Side-chain replacements in a minibinder for a bacterial SRPBCC family protein

The site on this bacterial SRPBCC family protein posed a mixed chemical problem: a binder had to cover aromatic helical surfaces while accommodating the acidic side chains around them. The effects described here come from computed structures and outcomes, plausible but never verified by measurement.

Target sequence: MRQPTGKVEKTSTGADLVIERRFKGTLEEVWESVTNSESTARWIGPWRGEPGVGKTVVLTMSFEDGAPDDEMRIEACDPPHHLAVRSFGQYAVFLEVTLKEVAAGEVLMHFVHHVDQPEMVGDYGAGWEYYLDRLVASRDDSPMPTFDEYYPGQKAYFTNQLE

Starting binder sequence: NKKDDDDDGGSDGDWKLYVYVEKAKHKGEGEEAADRLIKRLEKYEDNPEAKRMLERLREYKEKLKNGEIKSDDDELVDFLYDAIELLRKLR

Predicted structure:
């Protein structure tokens, strides 16, 4: 059983879902794992299109049923430290990733999902714990986690933080 | 870049479908959620369990269209989750 780590912080417009992970490597190596399409293909899916602040790329969710495409607008990009992306429609999300070197060869990722509908924090939290662990596993060829280790079992951990 | 969102790497996860069903419950979009699951399961309609599931999804979709049930109906939501579980087994 995987233990959830994320925090939920109520905001005026919803809730912030915050998850942190630690990585071995340089800032540039971790940034590549998060932003390079061949790298993201290993844990979430490849993307295509011209990147740049204010531009939209298409992420193919290759591990989800039907491999759906999501359009992602890049809201901020400051390599190798900060990426913010937003999607619209039925799977609309607003996500931020911040990387900082906390020791030689050790990088802390601060991941934030700005959630508009606070009742969804449990579903989003369990899923991001899963996918961020997939990111960790993709870097060192560790066995991938299974989704059932996180969902639905971790939902209450996140929703209880709103009380 | 929607990194850290849904991924299956040959995995058993269908997180995006679960999120979609839960959002549909809260937004009154149950008919669209049923339609999406119907489209996914139609690829497997030679399987008897999938065929029965499809028939029931179409019945729920009609009830939603007619106003006989709402998108947050507990029996509907439980059934939509069962449909996702079946889809995971068949893929």
């Amino acid at each position: 059983m995987r233990q959830p780590t994320g925090k939920v912080e109520k905001t005026s417009t919803g809730a912030d879902l915050v998850i942190e992970r630690r990585f071995k490597g340089t800032l540039e190596e971790v940034w590549e794992s998060v932003t390079n399409s061949e790298s993201t293909a290993r844990w979430i899916g490849p993307w295509r299109g011209e990147p740049g602040v204010g531009k939209t790329v298409v992420l193919t969710m290759s591990f989800e049923d039907g491999a759906p495409d999501d359009e992602m607008r890049i809201e901020a990009c400051d390599p190798p430290h900060h990426l913010a992306v937003r999607s619209f429609g039925q799977y609309a999300v607003f996500l931020e990733v911040t990387l900082k070197e906390v020791a030689a060869g050790e990088v802390l990722m601060h991941f934030v999902h700005h959630v508009d509908q606070p009742e969804m924090v449990g579903d989003y939290g369990a899923g991001w714990e899963y996918y961020l662990d997939r990111l960790v596993a993709s870097r060192d060829d560790s066995p991938m986690p299974t989704f059932d280790e996180y969902y639905p079992g971790q939902k209450a951990y996140f929703t209880n933080q709103l009380e | 870049n929607k990194k850290d969102d849904d991924d299956d790497g040959g995995s058993d996860g269908d997180w995006k479908l679960y999120v979609y069903v839960e959002k549909a419950k809260h937004k009154g979009e149950g008919e669209e959620a049923a339609d999406r699951l119907i489209k996914r399961l139609e690829k497997y309609e030679d399987n008897p369990e999938a065929k029965r599931m499809l028939e029931r999804l179409r019945e729920y979709k009609e009830k939603l269209k007619n106003g006989e049930i709402k998108s947050d109906d507990d029996e509907l939501v439980d059934f939509l989750y069962d449909a996702i579980e079946l889809l995971r087994k068949l893929r």

The binder's first helix lay along the site, with Trp15 among the target's aromatic rings and Lys16 paired with target Asp70. Each design was compared with the parent sequence, the best one found up to that point.

The first design combined D8G and R40D. Binder Asp8, in the N-terminal loop, had no lasting contact, while Arg40, in the second helix, formed a salt bridge with target Asp65. With these replacements, predicted affinity fell. No reliable pose emerged. A carboxylate facing Asp65 plausibly turned attraction into repulsion, although D8G may have contributed.

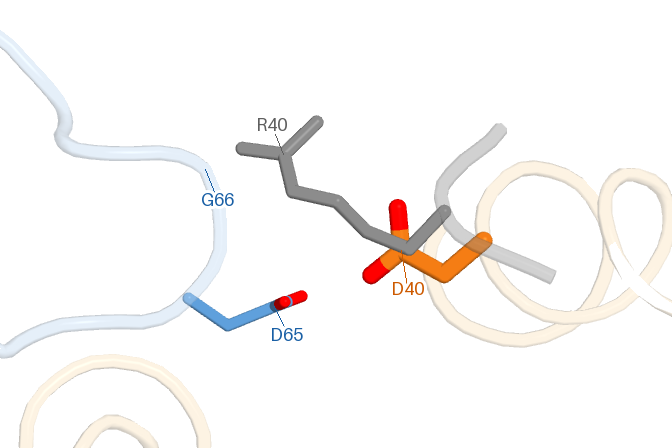
R40D beside target Asp65 and Gly66, with the old side chain gray, the new one orange and target residues blue. In every panel, a dashed line is a polar contact in that particular model; the description keeps to bonds found in a majority of the models.

Next came D5M and D14E. Binder Asp5 was a loop residue with no regular partner, and Asp14, in the first helix, sat near the like charge of target Asp65. This variant was predicted to bind about as well as the parent sequence. In a shifted pose, Met5 grazed target Ala41 and Phe63, and binder Glu22 paired with target Lys155. Glu14 rested against Asp65, presumably preserving the repulsion.

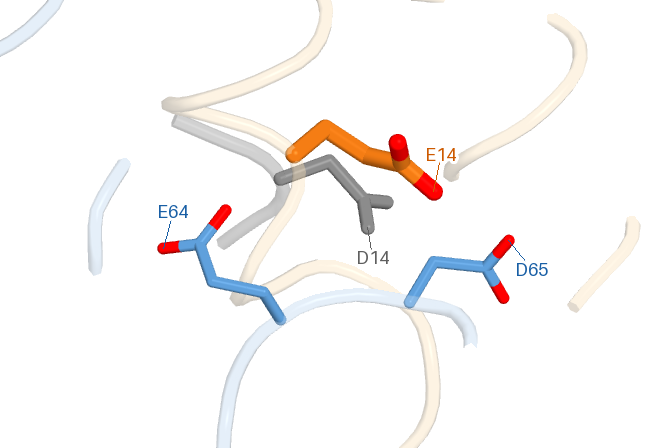
D14E near target Glu64 and Asp65.

D5M was then paired with R40N, replacing the free loop aspartate and the arginine bridged to target Asp65. The variant's predicted affinity stayed roughly level. The pose moved, Met5 found no partner, Asn40 only brushed Asp65, and binder Leu17 left it. The bridge seemed dispensable, with a neutral amide easier to accommodate than an acid.

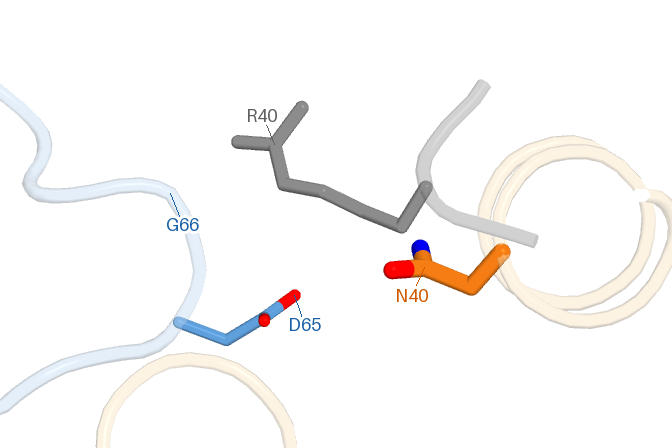
R40N beside target Asp65 and Gly66.

D14N and W15D changed neighbors in the first helix. Asp14 lay near target Asp65, while Trp15 contacted target Tyr124, Gly127, Trp128, Tyr131 and Phe147 and hydrogen-bonded to Glu64 and the Asp123 backbone. With this pair, predicted affinity dropped sharply. The model could not place the binder with confidence. A small, charged aspartate is a poor substitute for an indole in an aromatic pocket, making W15D the likelier cause, though it was not tested alone.

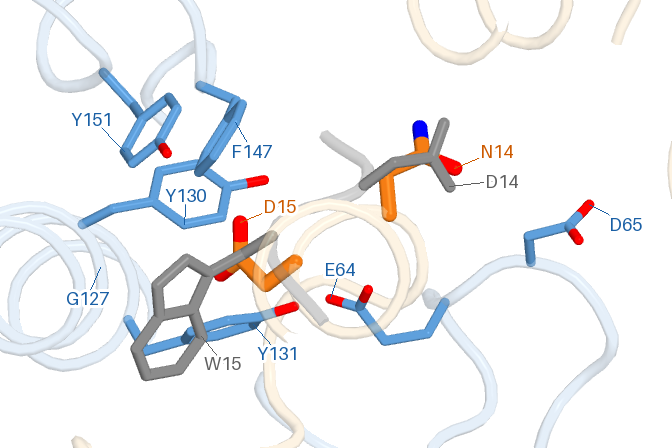
W15D and D14N laid onto the earlier pose, with target Glu64, Asp65, Gly127, Tyr130, Tyr131, Phe147 and Tyr151.

K3Y and D7L replaced binder loop residues that had no persistent contacts. The variant was modelled as about equal to the parent sequence. Neither new side chain engaged the target, which probably explained the result. As the pose shifted, binder Glu22 reached target Lys155 and Leu17 lost target Asp65.

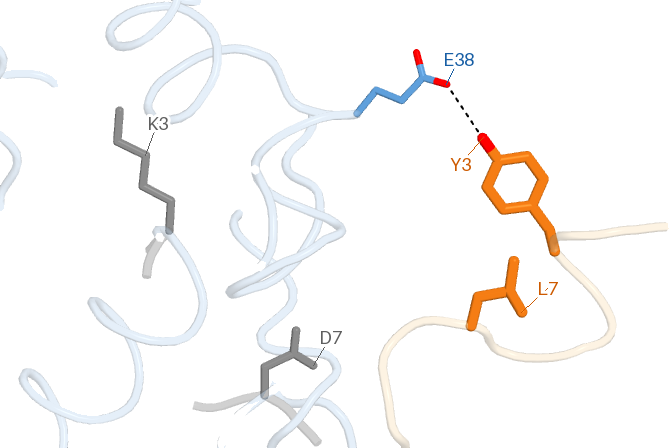
D7L and K3Y near target Glu38, with the old binder laid onto the new pose.

The same unengaged positions next received K3S and D7E. Affinity probably stayed level with the parent sequence. Both residues remained free. A shifted pose added hydrogen bonds from binder Asp12, Lys23 and Lys27 to target Tyr130, Tyr124 and the Gln90 backbone, respectively, with no evident benefit.

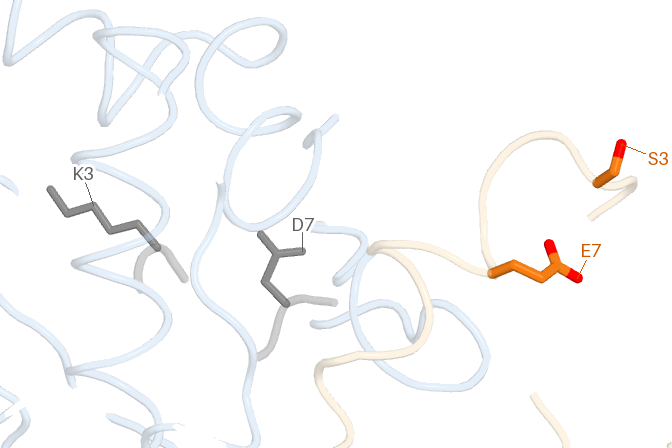
D7E and K3S, with the old binder laid onto the new pose.

E22D was combined with R36F. Binder Glu22, in the first helix, lay against target Met120 and the like-charged Asp123, while Arg36, in the second, had no stable contact. With these replacements, predicted affinity rose, and the design became the parent sequence. In an adjusted pose, Asp22 kept those neighbors, hydrogen-bonded to target Tyr151 and formed a salt bridge with Lys155. Binder Val19 gained target Met120, and Phe36 just reached target Tyr91. The shorter acid may have fitted its polar partners better, but this design could not separate the two replacements.

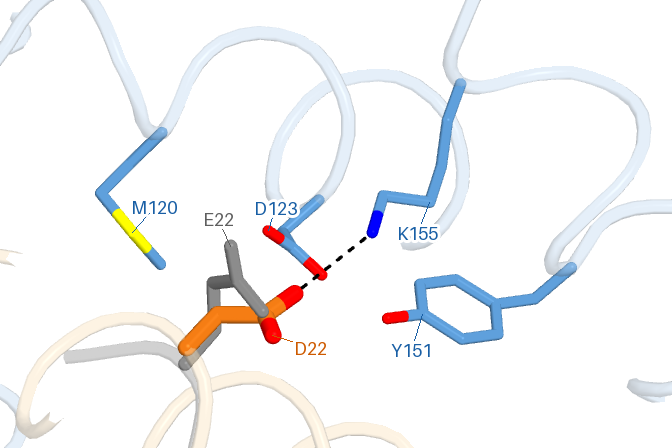
E22D among target Met120, Asp123, Tyr151 and Lys155.

F36Y and R91Y followed. Binder Phe36 grazed target Tyr91, and the binder's terminal Arg91 made a salt bridge with target Asp65. This variant was predicted to be a much weaker binder. It had no dependable pose, so the cause stayed uncertain: either losing a positive charge near the acidic loop or adding a hydroxyl at position 36 could have mattered.

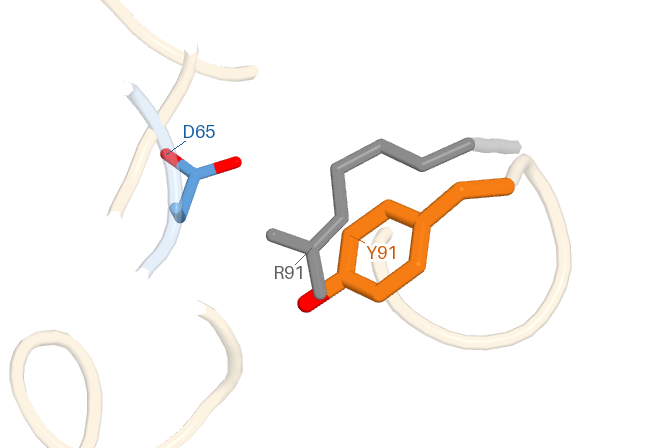
R91Y laid onto the earlier pose, beside target Asp65.

K3Y was tried alone, at a loop position still free of the target. Its predicted affinity remained about that of the parent sequence. Tyr3 found no partner, again suggesting that this position lay outside the interface, and binder Arg91 stopped packing against target Asp65 at no apparent cost.

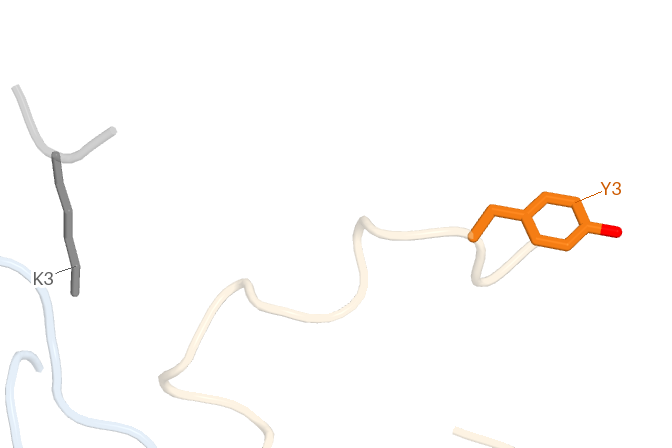
K3Y, with the old binder laid onto the new pose.

G13Q added a side chain early in the first helix, where Gly13 made a backbone hydrogen bond with target Phe63. With G13Q, modelled affinity stayed about where it was. Gln13 bonded to the backbones of Phe63 and Asp65, hydrogen-bonded to target Tyr130, and lay against that ring and Phe147. Binder Asp12 moved against the acidic Glu64 and Asp65, while binder Leu17, Tyr18 and Asp22 lost contacts with target Asp65, Phe147 and Tyr151, respectively. Gains and losses apparently cancelled.

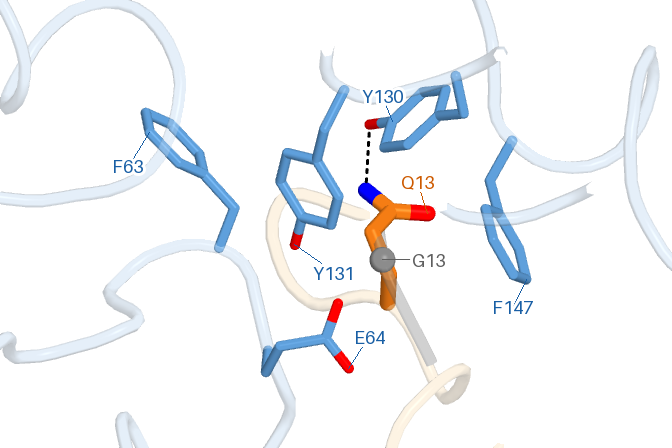
G13Q among target Phe63, Glu64, Tyr130, Tyr131 and Phe147.

D14T replaced an aspartate that now only skimmed target Glu64, Asp65 and Phe147. The variant was predicted to bind more strongly and was carried forward. Thr14 lightly touched Glu64 and Phe147. Binder Gly13 gained a backbone bond to Asp65 and Trp15 settled against Glu64, although Tyr18 left Phe147. Removing a negative charge beside the acidic loop probably helped, consistent with glutamate having brought no gain there.

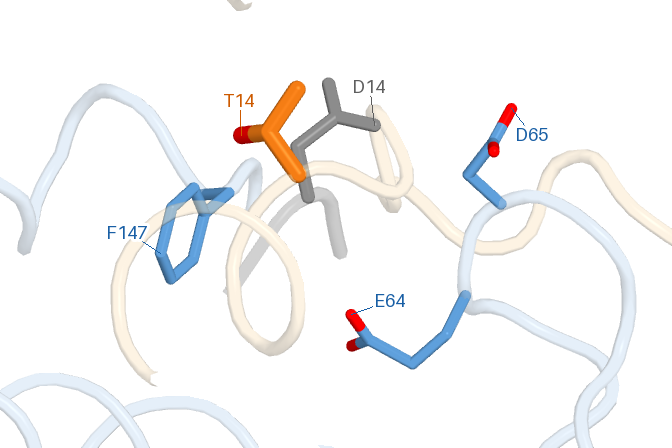
D14T near target Glu64, Asp65 and Phe147.

Y20L and K27N lay farther along the first helix, where Tyr20 rested on target Gln90 and Tyr91, and Lys27 on Gln117. The variant's affinity probably rose above that of the parent sequence, which it replaced. Leu20 kept the Tyr91 contact and Asn27 hydrogen-bonded to Gln117, while Trp15 no longer packed against target Glu64. A compact hydrophobe and an amide pairing may have suited this edge, though their contributions were not separated.

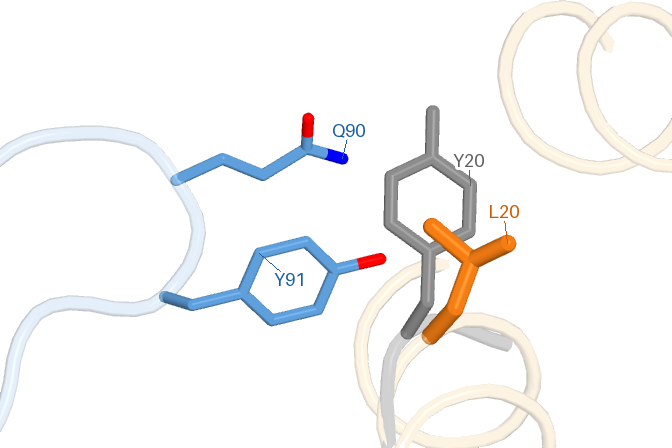
Y20L beside target Gln90 and Tyr91.

G13N replaced the glycine, whose backbone now bonded to target Asp65. With G13N, predicted affinity fell. Asn13 kept that bond, added hydrogen bonds to target Tyr130 and the Phe63 backbone, and contacted Phe147. Binder Trp15 and Tyr18 regained target Glu64 and Phe147, but Val19 lost Met120 and Asp22 lost its bond to Tyr151. A side chain here may have pulled the helix from its other partners, though glutamine had also broken the Tyr151 bond without a net penalty.

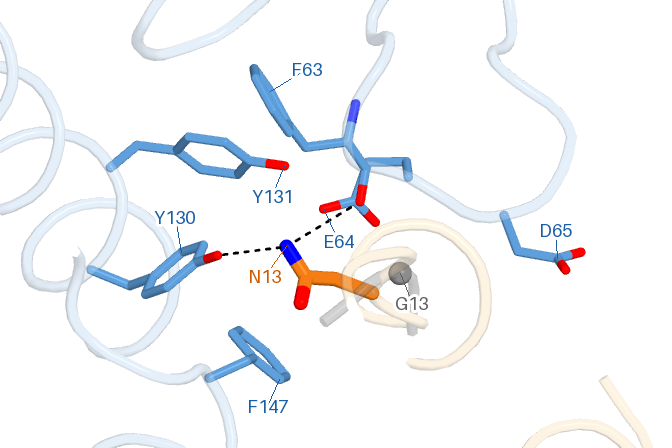
G13N among target Phe63, Glu64, Asp65, Tyr130, Tyr131 and Phe147.

D22E lengthened the binder acid that lay against target Met120 and Asp123 and bonded to Tyr151 and Lys155. This variant was modelled as a weaker binder than the parent sequence. Glu22 kept the salt bridge but lost the Tyr151 hydrogen bond, and binder Val19 left Met120, although Tyr18 regained target Phe147. This isolated reversal supported aspartate, probably because its length satisfied both polar partners.

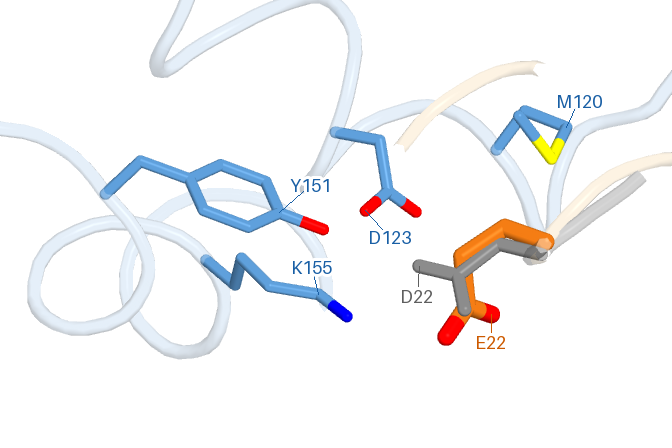
D22E among target Met120, Asp123, Tyr151 and Lys155.

D4K was combined with G13N, replacing a free loop aspartate and the glycine bonded to target Asp65. Predicted affinity sank far below that of the parent sequence. Lys4 found no partner. Asn13 made much the same contacts as before and also touched target Glu64, while binder Asp22 again lost its bond to Tyr151. The contacts did not explain the steeper fall.

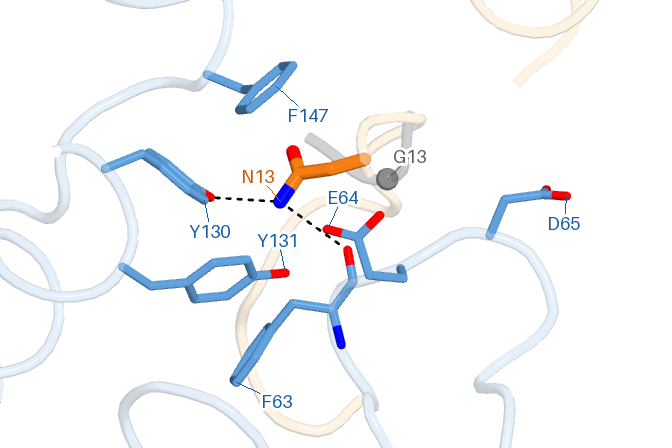
G13N, from the design with D4K, among target Phe63, Glu64, Asp65, Tyr130, Tyr131 and Phe147.

The best design carried D14T, Y20L, E22D, K27N and R36F. It had a confidently modelled interface and was predicted to bind far better than the starting binder.

Final binder sequence: NKKDDDDDGGSDGTWKLYVLVDKAKHNGEGEEAADFLIKRLEKYEDNPEAKRMLERLREYKEKLKNGEIKSDDDELVDFLYDAIELLRKLR

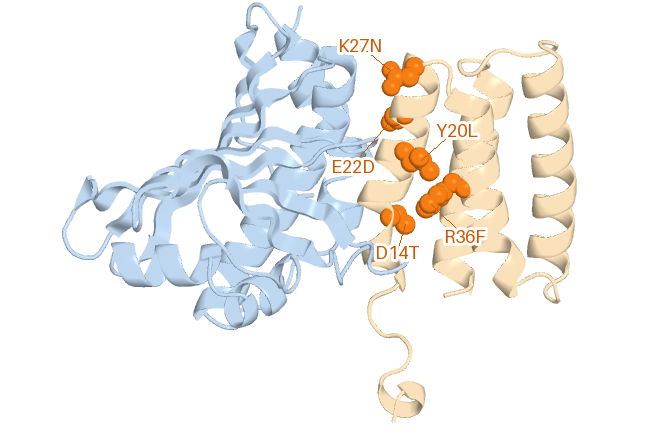
The final complex, with the target pale blue, the binder pale orange and side chains that differ from the start as orange spheres.

The predictions favored a binder whose first helix carried the interface, with Trp15 in the aromatic pocket, Lys16 paired with target Asp70, and Leu17, Tyr18 and Val19 packing alongside. They preferred neutral threonine at binder position 14, a short acid at 22 reaching target Tyr151 and Lys155, and leucine at 20 together with asparagine at 27. Glycine sufficed at 13, where extra contacts brought no gain. Binder Arg40 and Arg88 complemented target Asp65 and Asp148, although the former appeared replaceable. The predictions argued against acids facing the target's Glu64 and Asp65, asparagine at binder position 13, tyrosines at 36 and 91 together, and giving up Trp15, and showed no benefit from altering the N-terminal loop.